Nanobody variants against a Chitinophagaceae RNA-binding protein

The site on this RNA-binding protein from Chitinophagaceae is mostly helical and sets charged side chains beside aromatic and aliphatic ones. A binder has to cover nonpolar surface while compensating any polar group it takes out of water. The binder here is a 115-residue nanobody. All structures, and all verdicts on whether a mutation helps or harms binding, are computed rather than measured.

Target sequence: MGEYSLGDAIKQFLKKSRLKGSVQALQIQDVWEDIMGKTIARYTDSIKIYGDKLYVTTSVAPLKQELLFQKEKIIERVNQALGEKVIKEVIVQ

Starting nanobody: QLQLVESGGGLVQAGGSMRLSCAASRNISAYEFGWHRQAPGKQRELVAKIDLRSTSYADSVKGRFTISRDNTKNTVYLQMNSLKVEDTAVYYCAAEHVSTDEEYWGQGTQVTVSS

Backbone model:
């Protein structure tokens, strides 16, 4: 039977945490359509999480206004979809 | 609730032109629009769509029909040129809000193209 050292346990925890962060970034790209609908997704040029902020990029001015109006709803739905409180703020650019 | 009222239909000779209007009850800047038509005995089909960036058309009407919008008048138009008997149908205006995907439909306007 192999023995796991404290250093090995720390390495596995750090690897799991890095992988989880990468999965969350991929998850937001996959789930954006599910939480906001096909139309918003089609007009979204990019979406990413950096820190505790969700960055949504679109060149369509009416969509920017709709997203700003729905900031609190977006935060709630994104965090629900990710399974934890990941973002605190939505930046529409 | 968005209410849509189509107008401008009627009788026209083949080769002629006609412009349909779709008046909306509210600001339309966050809405996509489509013109659909339904000929007797056929399924309803999308003939023209205008979203917030671009327009698209069914192959059967390309080059002859033009969809446009005037957000200051809350109105969407369908300019129909070089009309054919096959274009005879009830034409419906439909709208979809960009954030909710809820659909709204007008009651339709009859277009009859005679030879």
């Amino acid at each position: 039977m192999g023995e796991y050292s404290l250093g090995d346990a720390i390495k596995q925890f750090l690897k799991k945490s890095r992988l989880k962060g990468s999965v969350q970034a991929l998850q937001i790209q996959d789930v954006w359509e599910d939480i906001m609908g096909k139309t918003i997704a089609r007009y979204t040029d990019s979406i990413k999480i950096y820190g505790d902020k969700l960055y949504v990029t679109t060149s369509v001015a009416p969509l920017k206004q709709e997203l700003l109006f729905q900031k609190e709803k977006i935060i709630e739905r994104v965090n629900q979809a990710l399974g934890e409180k990941v973002i605190k703020e939505v930046i529409v650019q | 609730q968005l209410q849509l009222v189509e107008s401008g239909g009627g009788l026209v000779q083949a080769g002629g032109s006609m412009r349909l209007s779709c008046a909306a009850s509210r600001n339309i800047s966050a809405y996509e629009f489509g013109w659909h038509r339904q000929a007797p005995g056929k399924q309803r089909e999308l003939v023209a769509k205008i979203d917030l960036r671009s327009t698209s058309y069914a192959d059967s009407v390309k080059g002859r029909f033009t969809i446009s919008r005037d957000n200051t008048k809350n109105t969407v138009y369908l300019q129909m040129n070089s009309l054919k008997v096959e274009d005879t149908a009830v034409y419906y205006c439909a709208a979809e809000h960009v954030s909710t995907d809820e659909e709204y439909w007008g009651q339709g306007t009859q277009v009859t193209v005679s030879s």

Numbering runs sequentially along each chain and follows no antibody scheme. Each mutant is built on the current lead and compared with it. At first that is the starting design, which cannot be placed reliably on the target.

The binder with D51Y+D101E is predicted to bind less avidly than the current lead. It trades a CDR2 carboxylate for an aromatic ring and lengthens an acidic side chain in CDR3. Neither design has a dependable pose, so contacts cannot explain the drop.

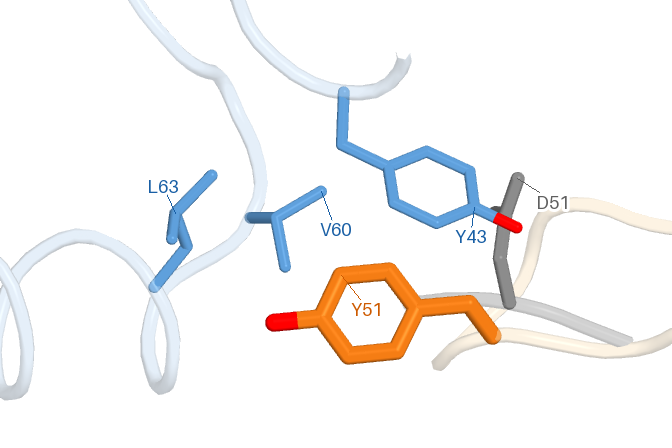
D51Y near target Y43, V60 and L63, with the old binder laid onto the new pose (old side chain gray, new one orange, target residues blue). Throughout, dashed lines are the polar contacts of just the one model drawn; the description keeps to bonds found in a majority of the models.

I'd call D51N+R53S+V98T+S99F a predicted loser for binding. It removes both an acid and a base from CDR2, and adds a hydroxyl at 98 and a ring at 99. The placement is still uncertain, and no single mutation can be blamed.

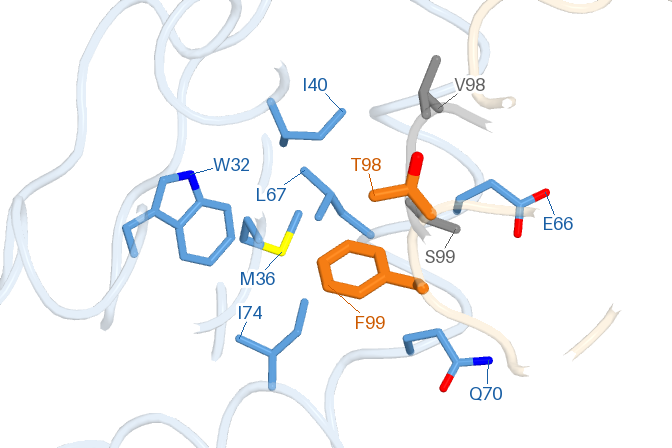
S99F and V98T with nearby target residues, including M36, I40, E66 and Q70.

With S29T+V98A+S99T+D101E applied, binding is expected to be reduced. These modest size changes in CDR1 and CDR3 again give no trustworthy interface to interpret. The starting design remains the current lead.

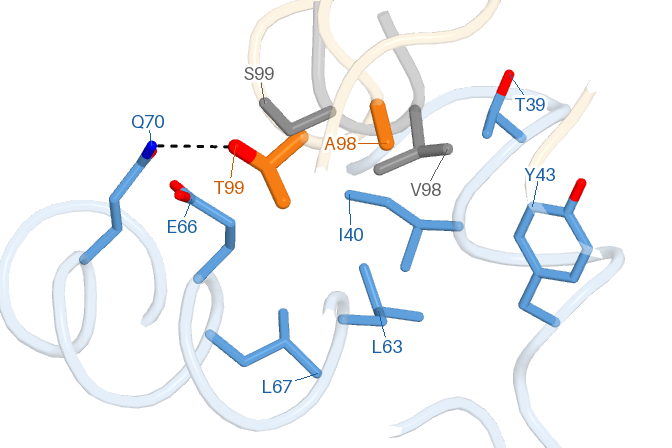
S99T and V98A with nearby target residues, including T39, I40, Y43 and E66.

It seems from the modelling that A30L+D101E binds far more strongly than the current lead. The nanobody now takes a defined pose. L30 in CDR1 rests against target P62 and E66, while E101 in CDR3 lies against target T39 and hydrogen-bonds to that residue and to the backbone of K38 and T39. Leucine plausibly fills space that alanine cannot reach, and a carboxylate suits the exposed backbone amides at the start of a helix. Neither mutation is tested alone, and both are carried forward.

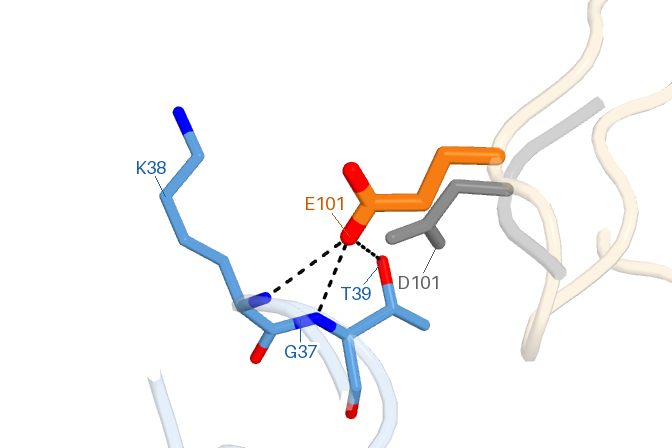
D101E beside target G37, K38 and T39.

D51I is computed to be strongly unfavorable for binding. In the current lead, D51 of CDR2 forms a salt bridge with target R42 and sits against Y43. Isoleucine cannot pair with the arginine, which probably explains why the mutant has no reliable pose.

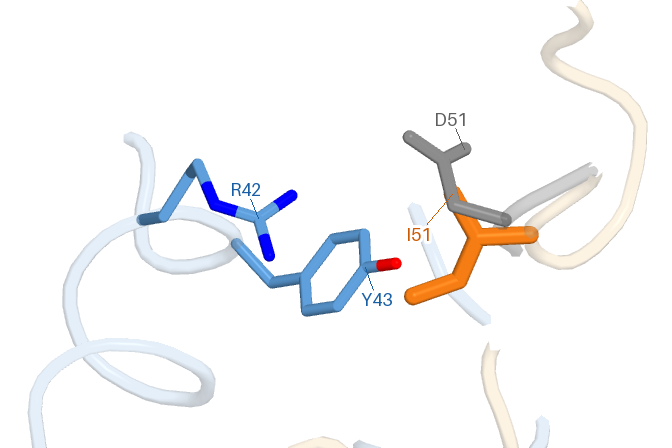
D51I near target R42 and Y43, with the mutant laid onto the earlier design's pose.

E32D+H97S+S99T+E101D may, by prediction, make the binder more potent than the current lead. In CDR1, the shorter D32 keeps the salt bridge to target R42 and the hydrogen bond and packing with Y43. In CDR3, S97 grazes target T39, whereas H97 had no lasting contact. T99 settles against target E66, where S99 only brushed M36, I40 and Q70. D101 preserves the hydrogen bonds to target K38 and T39, its packing shifting from T39 to K38, and binder L30 now also reaches target L63. Shorter acids may allow a closer fit, though this mutant cannot apportion the credit. All four mutations pass into the current lead.

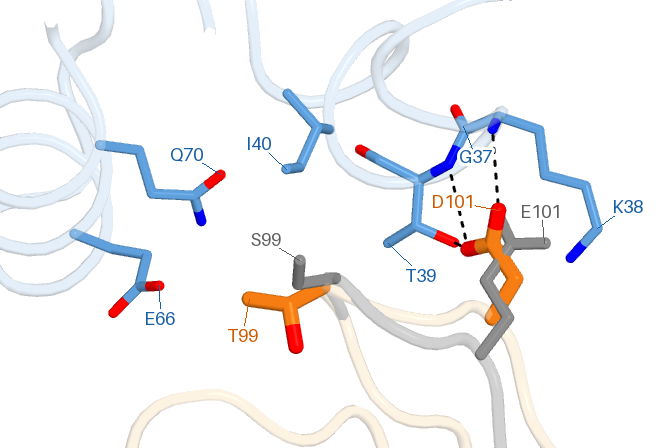
E101D and S99T with nearby target residues, including K38, T39 and E66.

The binder with V98H is expected to bind far less avidly than the current lead. V98 in CDR3 nestles against target T39 and Y43, and with histidine there the pose becomes uncertain. The larger, more polar ring likely fits poorly in a space suited to a compact aliphatic group.

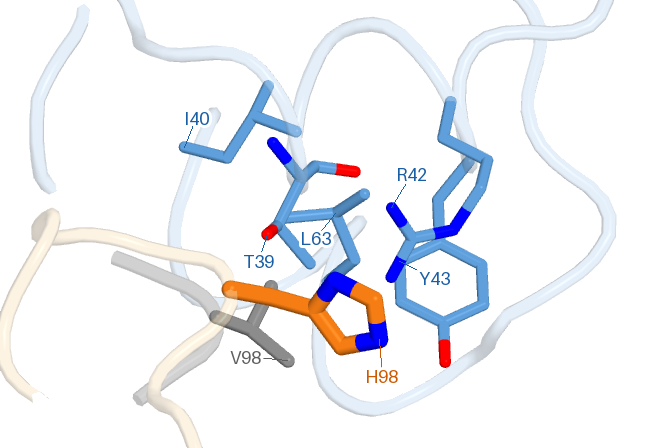
V98H near target T39, I40 and Y43, with the mutant laid onto the earlier design's pose.

I'd call R53E+E96T+V98Q+D101E a heavy loser for predicted binding. In the current lead, R53 of CDR2 pairs with target D45, hydrogen-bonds to the backbone of R42 and lies along Y43 and V60. Glutamate there would face D45 with a like charge. The mutant also removes the salt bridge from binder E96 to target K38, makes position 98 polar and lengthens the acid that holds the target backbone. No dependable pose survives, and the causes cannot be separated.

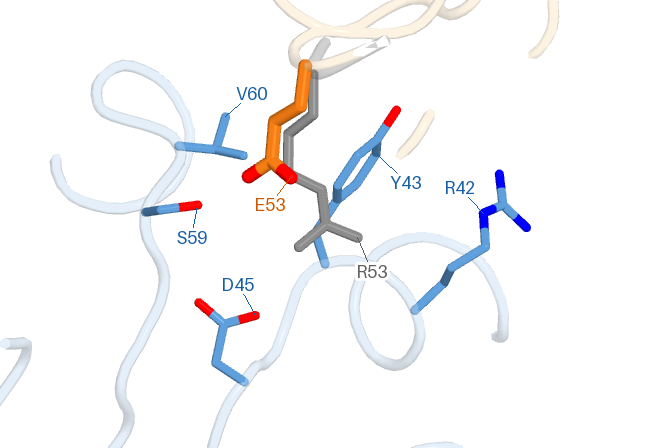
R53E near target R42, Y43, D45 and V60, with the mutant laid onto the earlier design's pose.

With E96R+V98L applied, modelled binding is sharply reduced. R96 only skims target T39, where E96 paired with K38. L98 still meets target T39 and Y43, but binder L30 loses its contact with target L63. A positive charge near target K38 and R42 may be repelled, or the bulkier leucine may shift the binder, or both.

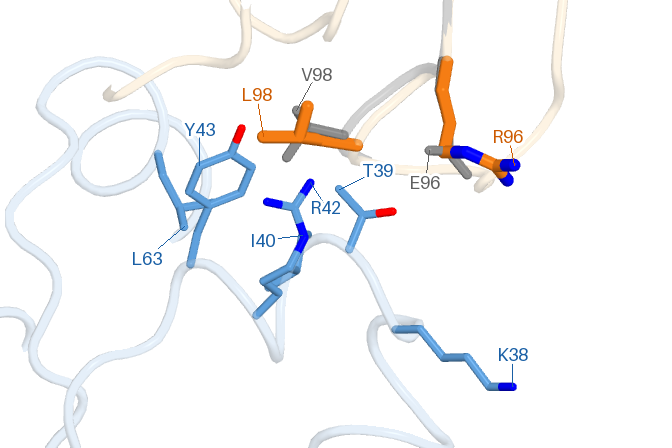
V98L and E96R with nearby target residues, including K38, T39, R42 and Y43.

The D32L mutant seems, as modelled, to bind much less strongly than the current lead. Leucine still touches target Y43 but gives up the hydrogen bond to it and the salt bridge to R42. Binder D51 picks up a hydrogen bond to Y43, yet R53 loses its hold on target V60 and the R42 backbone, and V98 comes away from Y43. The carboxylate at 32 thus appears to help seat the other loops as well.

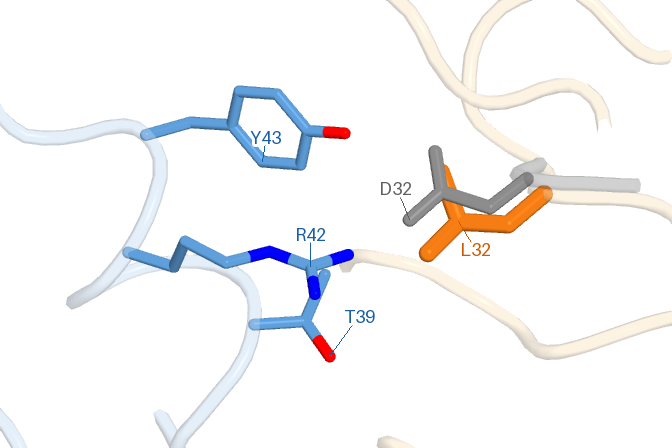
D32L beside target T39, R42 and Y43.

For R53I+S97Q, the predicted effect on binding is very unfavorable. I53 makes only glancing contact with target Y43, S59 and V60, without arginine's salt bridge to D45 or its backbone hydrogen bond. Q97 loses serine's light touch on target T39, while binder T99 gains contact with target I40. The losses at 53 are the likelier cause, though Q97 may contribute.

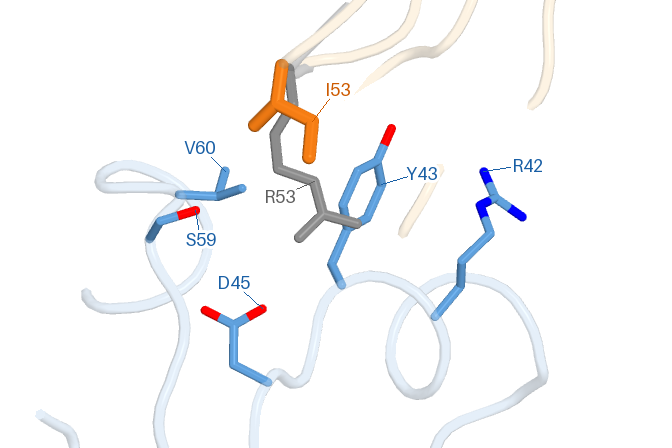
R53I beside target R42, Y43, D45, S59 and V60.

S97R may leave the binder less potent than the current lead, according to the prediction. Serine at this CDR3 position only grazes target T39, and arginine finds no steady partner, so the contacts explain little. An effect on loop shape is possible.

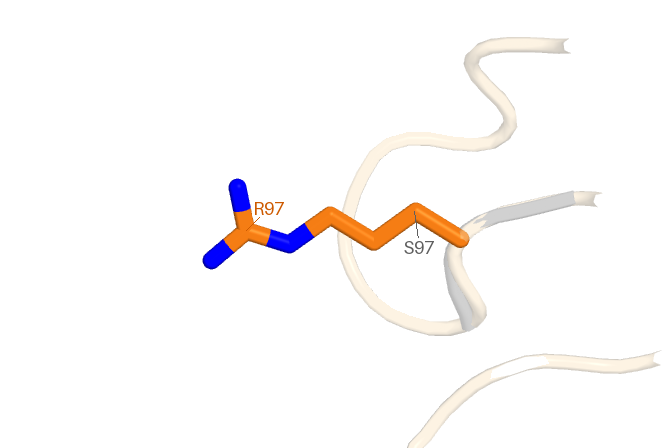
S97R, with no target residue close enough to be drawn.

The binder with E96L is predicted to bind more avidly than the current lead. It gives up the salt bridge from CDR3 to target K38, and leucine merely brushes T39 and R42, so the contacts do not account for the gain. An exposed ion pair can contribute little once the cost of shedding water is paid, which may be the case here. This also suggests that the lost bridge alone was not what hurt the mutants carrying E96T or E96R. E96L is carried forward.

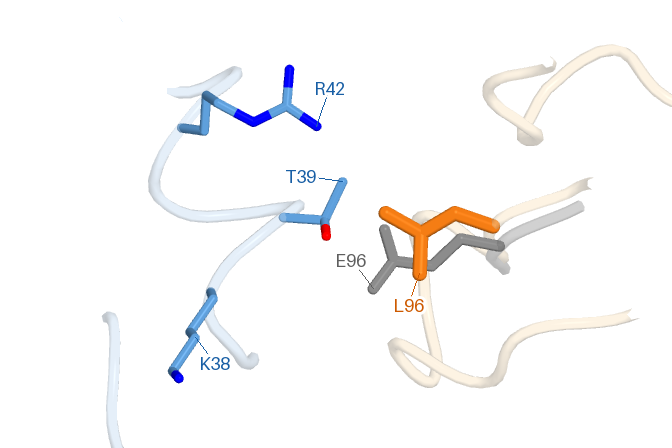
E96L beside target K38, T39 and R42.

I'd call S97H a loser for computed binding. Restoring the starting histidine removes the faint contact with target T39 and supplies no lasting replacement. Elsewhere, binder T99 moves from target E66 to I40, and binder L30 loses target L63. Together with S97R, this suggests that a small residue at 97 helps indirectly, by letting other side chains sit well.

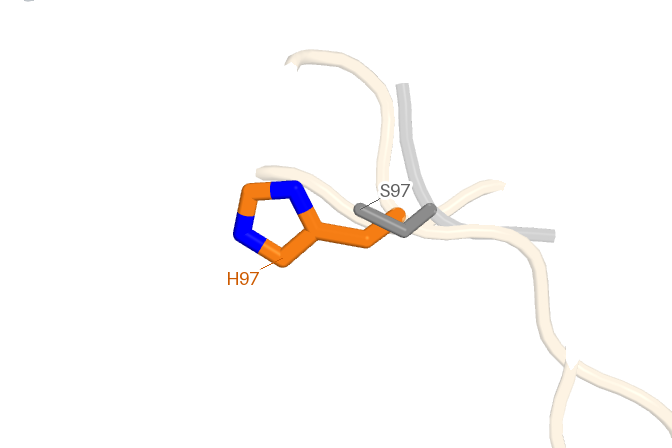
S97H, with no target residue near enough to be shown.

With S29T+L52F+R53K+L96F applied, predicted binding is greatly reduced. T29 meets target P62 as serine did. F52 keeps leucine's backbone hydrogen bond to target Y43 and its contacts with Y43 and V60, and adds P62, while F96 rests more firmly on target T39. K53, however, retains only the contact with Y43, losing target D45, V60 and the R42 backbone. Binder L30 and D51 also come away from target L63 and Y43, respectively. Lysine probably cannot reproduce the reach and spread of arginine's hydrogen bonds, although the new rings may also disturb the fit.

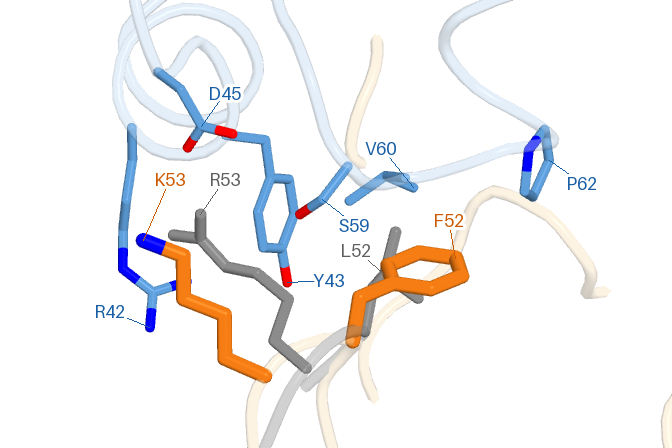
R53K and L52F with nearby target residues, including R42, Y43, D45, V60 and P62.

It seems that S29G+L30V+D51L+D101E binds far less strongly than the current lead in the prediction. In that lead, S29 and L30 together cover target P62, L63 and E66, D51 pairs with target R42, and D101 holds the backbone of target K38 and T39. The mutant trims both CDR1 side chains, removes the charge at 51 and lengthens 101, and it can no longer be placed reliably. The earlier D51I result makes D51L a likely contributor.

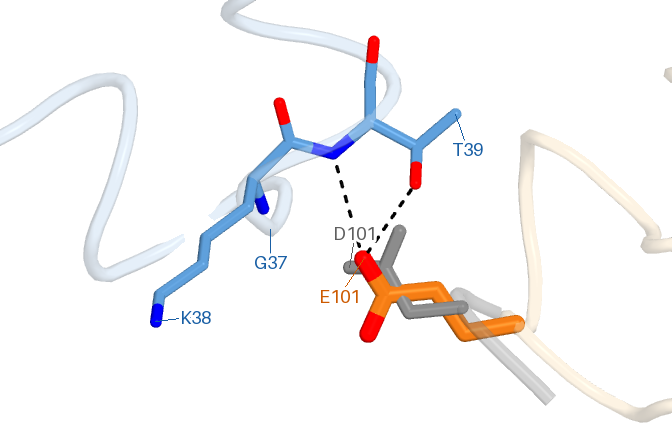
D101E beside target G37, K38 and T39.

The best design overall is the lead established by E96L. It differs from the start by A30L+E32D+E96L+H97S+S99T, with position 101 back at aspartate. It has a confidently modelled interface and is predicted to bind far better than the starting nanobody.

Final sequence: QLQLVESGGGLVQAGGSMRLSCAASRNISLYDFGWHRQAPGKQRELVAKIDLRSTSYADSVKGRFTISRDNTKNTVYLQMNSLKVEDTAVYYCAALSVTTDEEYWGQGTQVTVSS

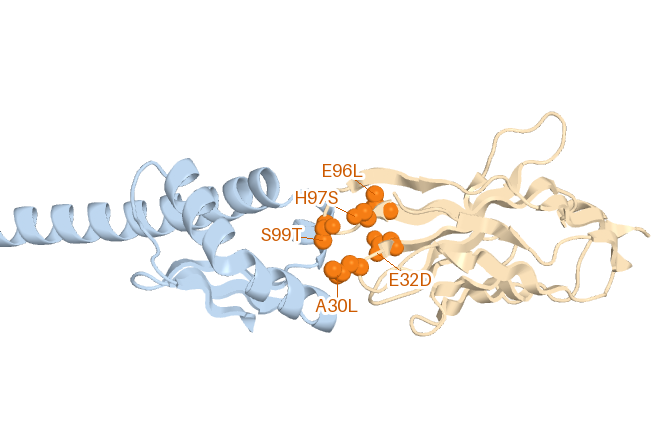
The whole final complex, with the target pale blue, the binder pale orange and side chains that differ from the start as orange spheres.

The predictions favor a binder built around target R42 and Y43. Binder positions 32 and 51 both want a carboxylate, aspartate in the best design, to pair with R42 and lie against Y43. Position 53 favors arginine, which spans target D45, V60 and the R42 backbone, while binder L52 adds packing and a backbone hydrogen bond to Y43. Around this core, the favored design has leucine at 30 on target P62, L63 and E66, supported by binder S29 and T99. It places a compact valine at 98 against target T39, I40 and Y43, and an acid at 101 on the backbone of target K38 and T39. At the margin, serine is preferred at 97, and leucine outperforms glutamate at 96. The predictions argue against aliphatic replacements at 32 or 51, histidine at 98 and large residues at 97. Replacing R53 or putting arginine at 96 also looks unfavorable, though those changes are seen only alongside other mutations.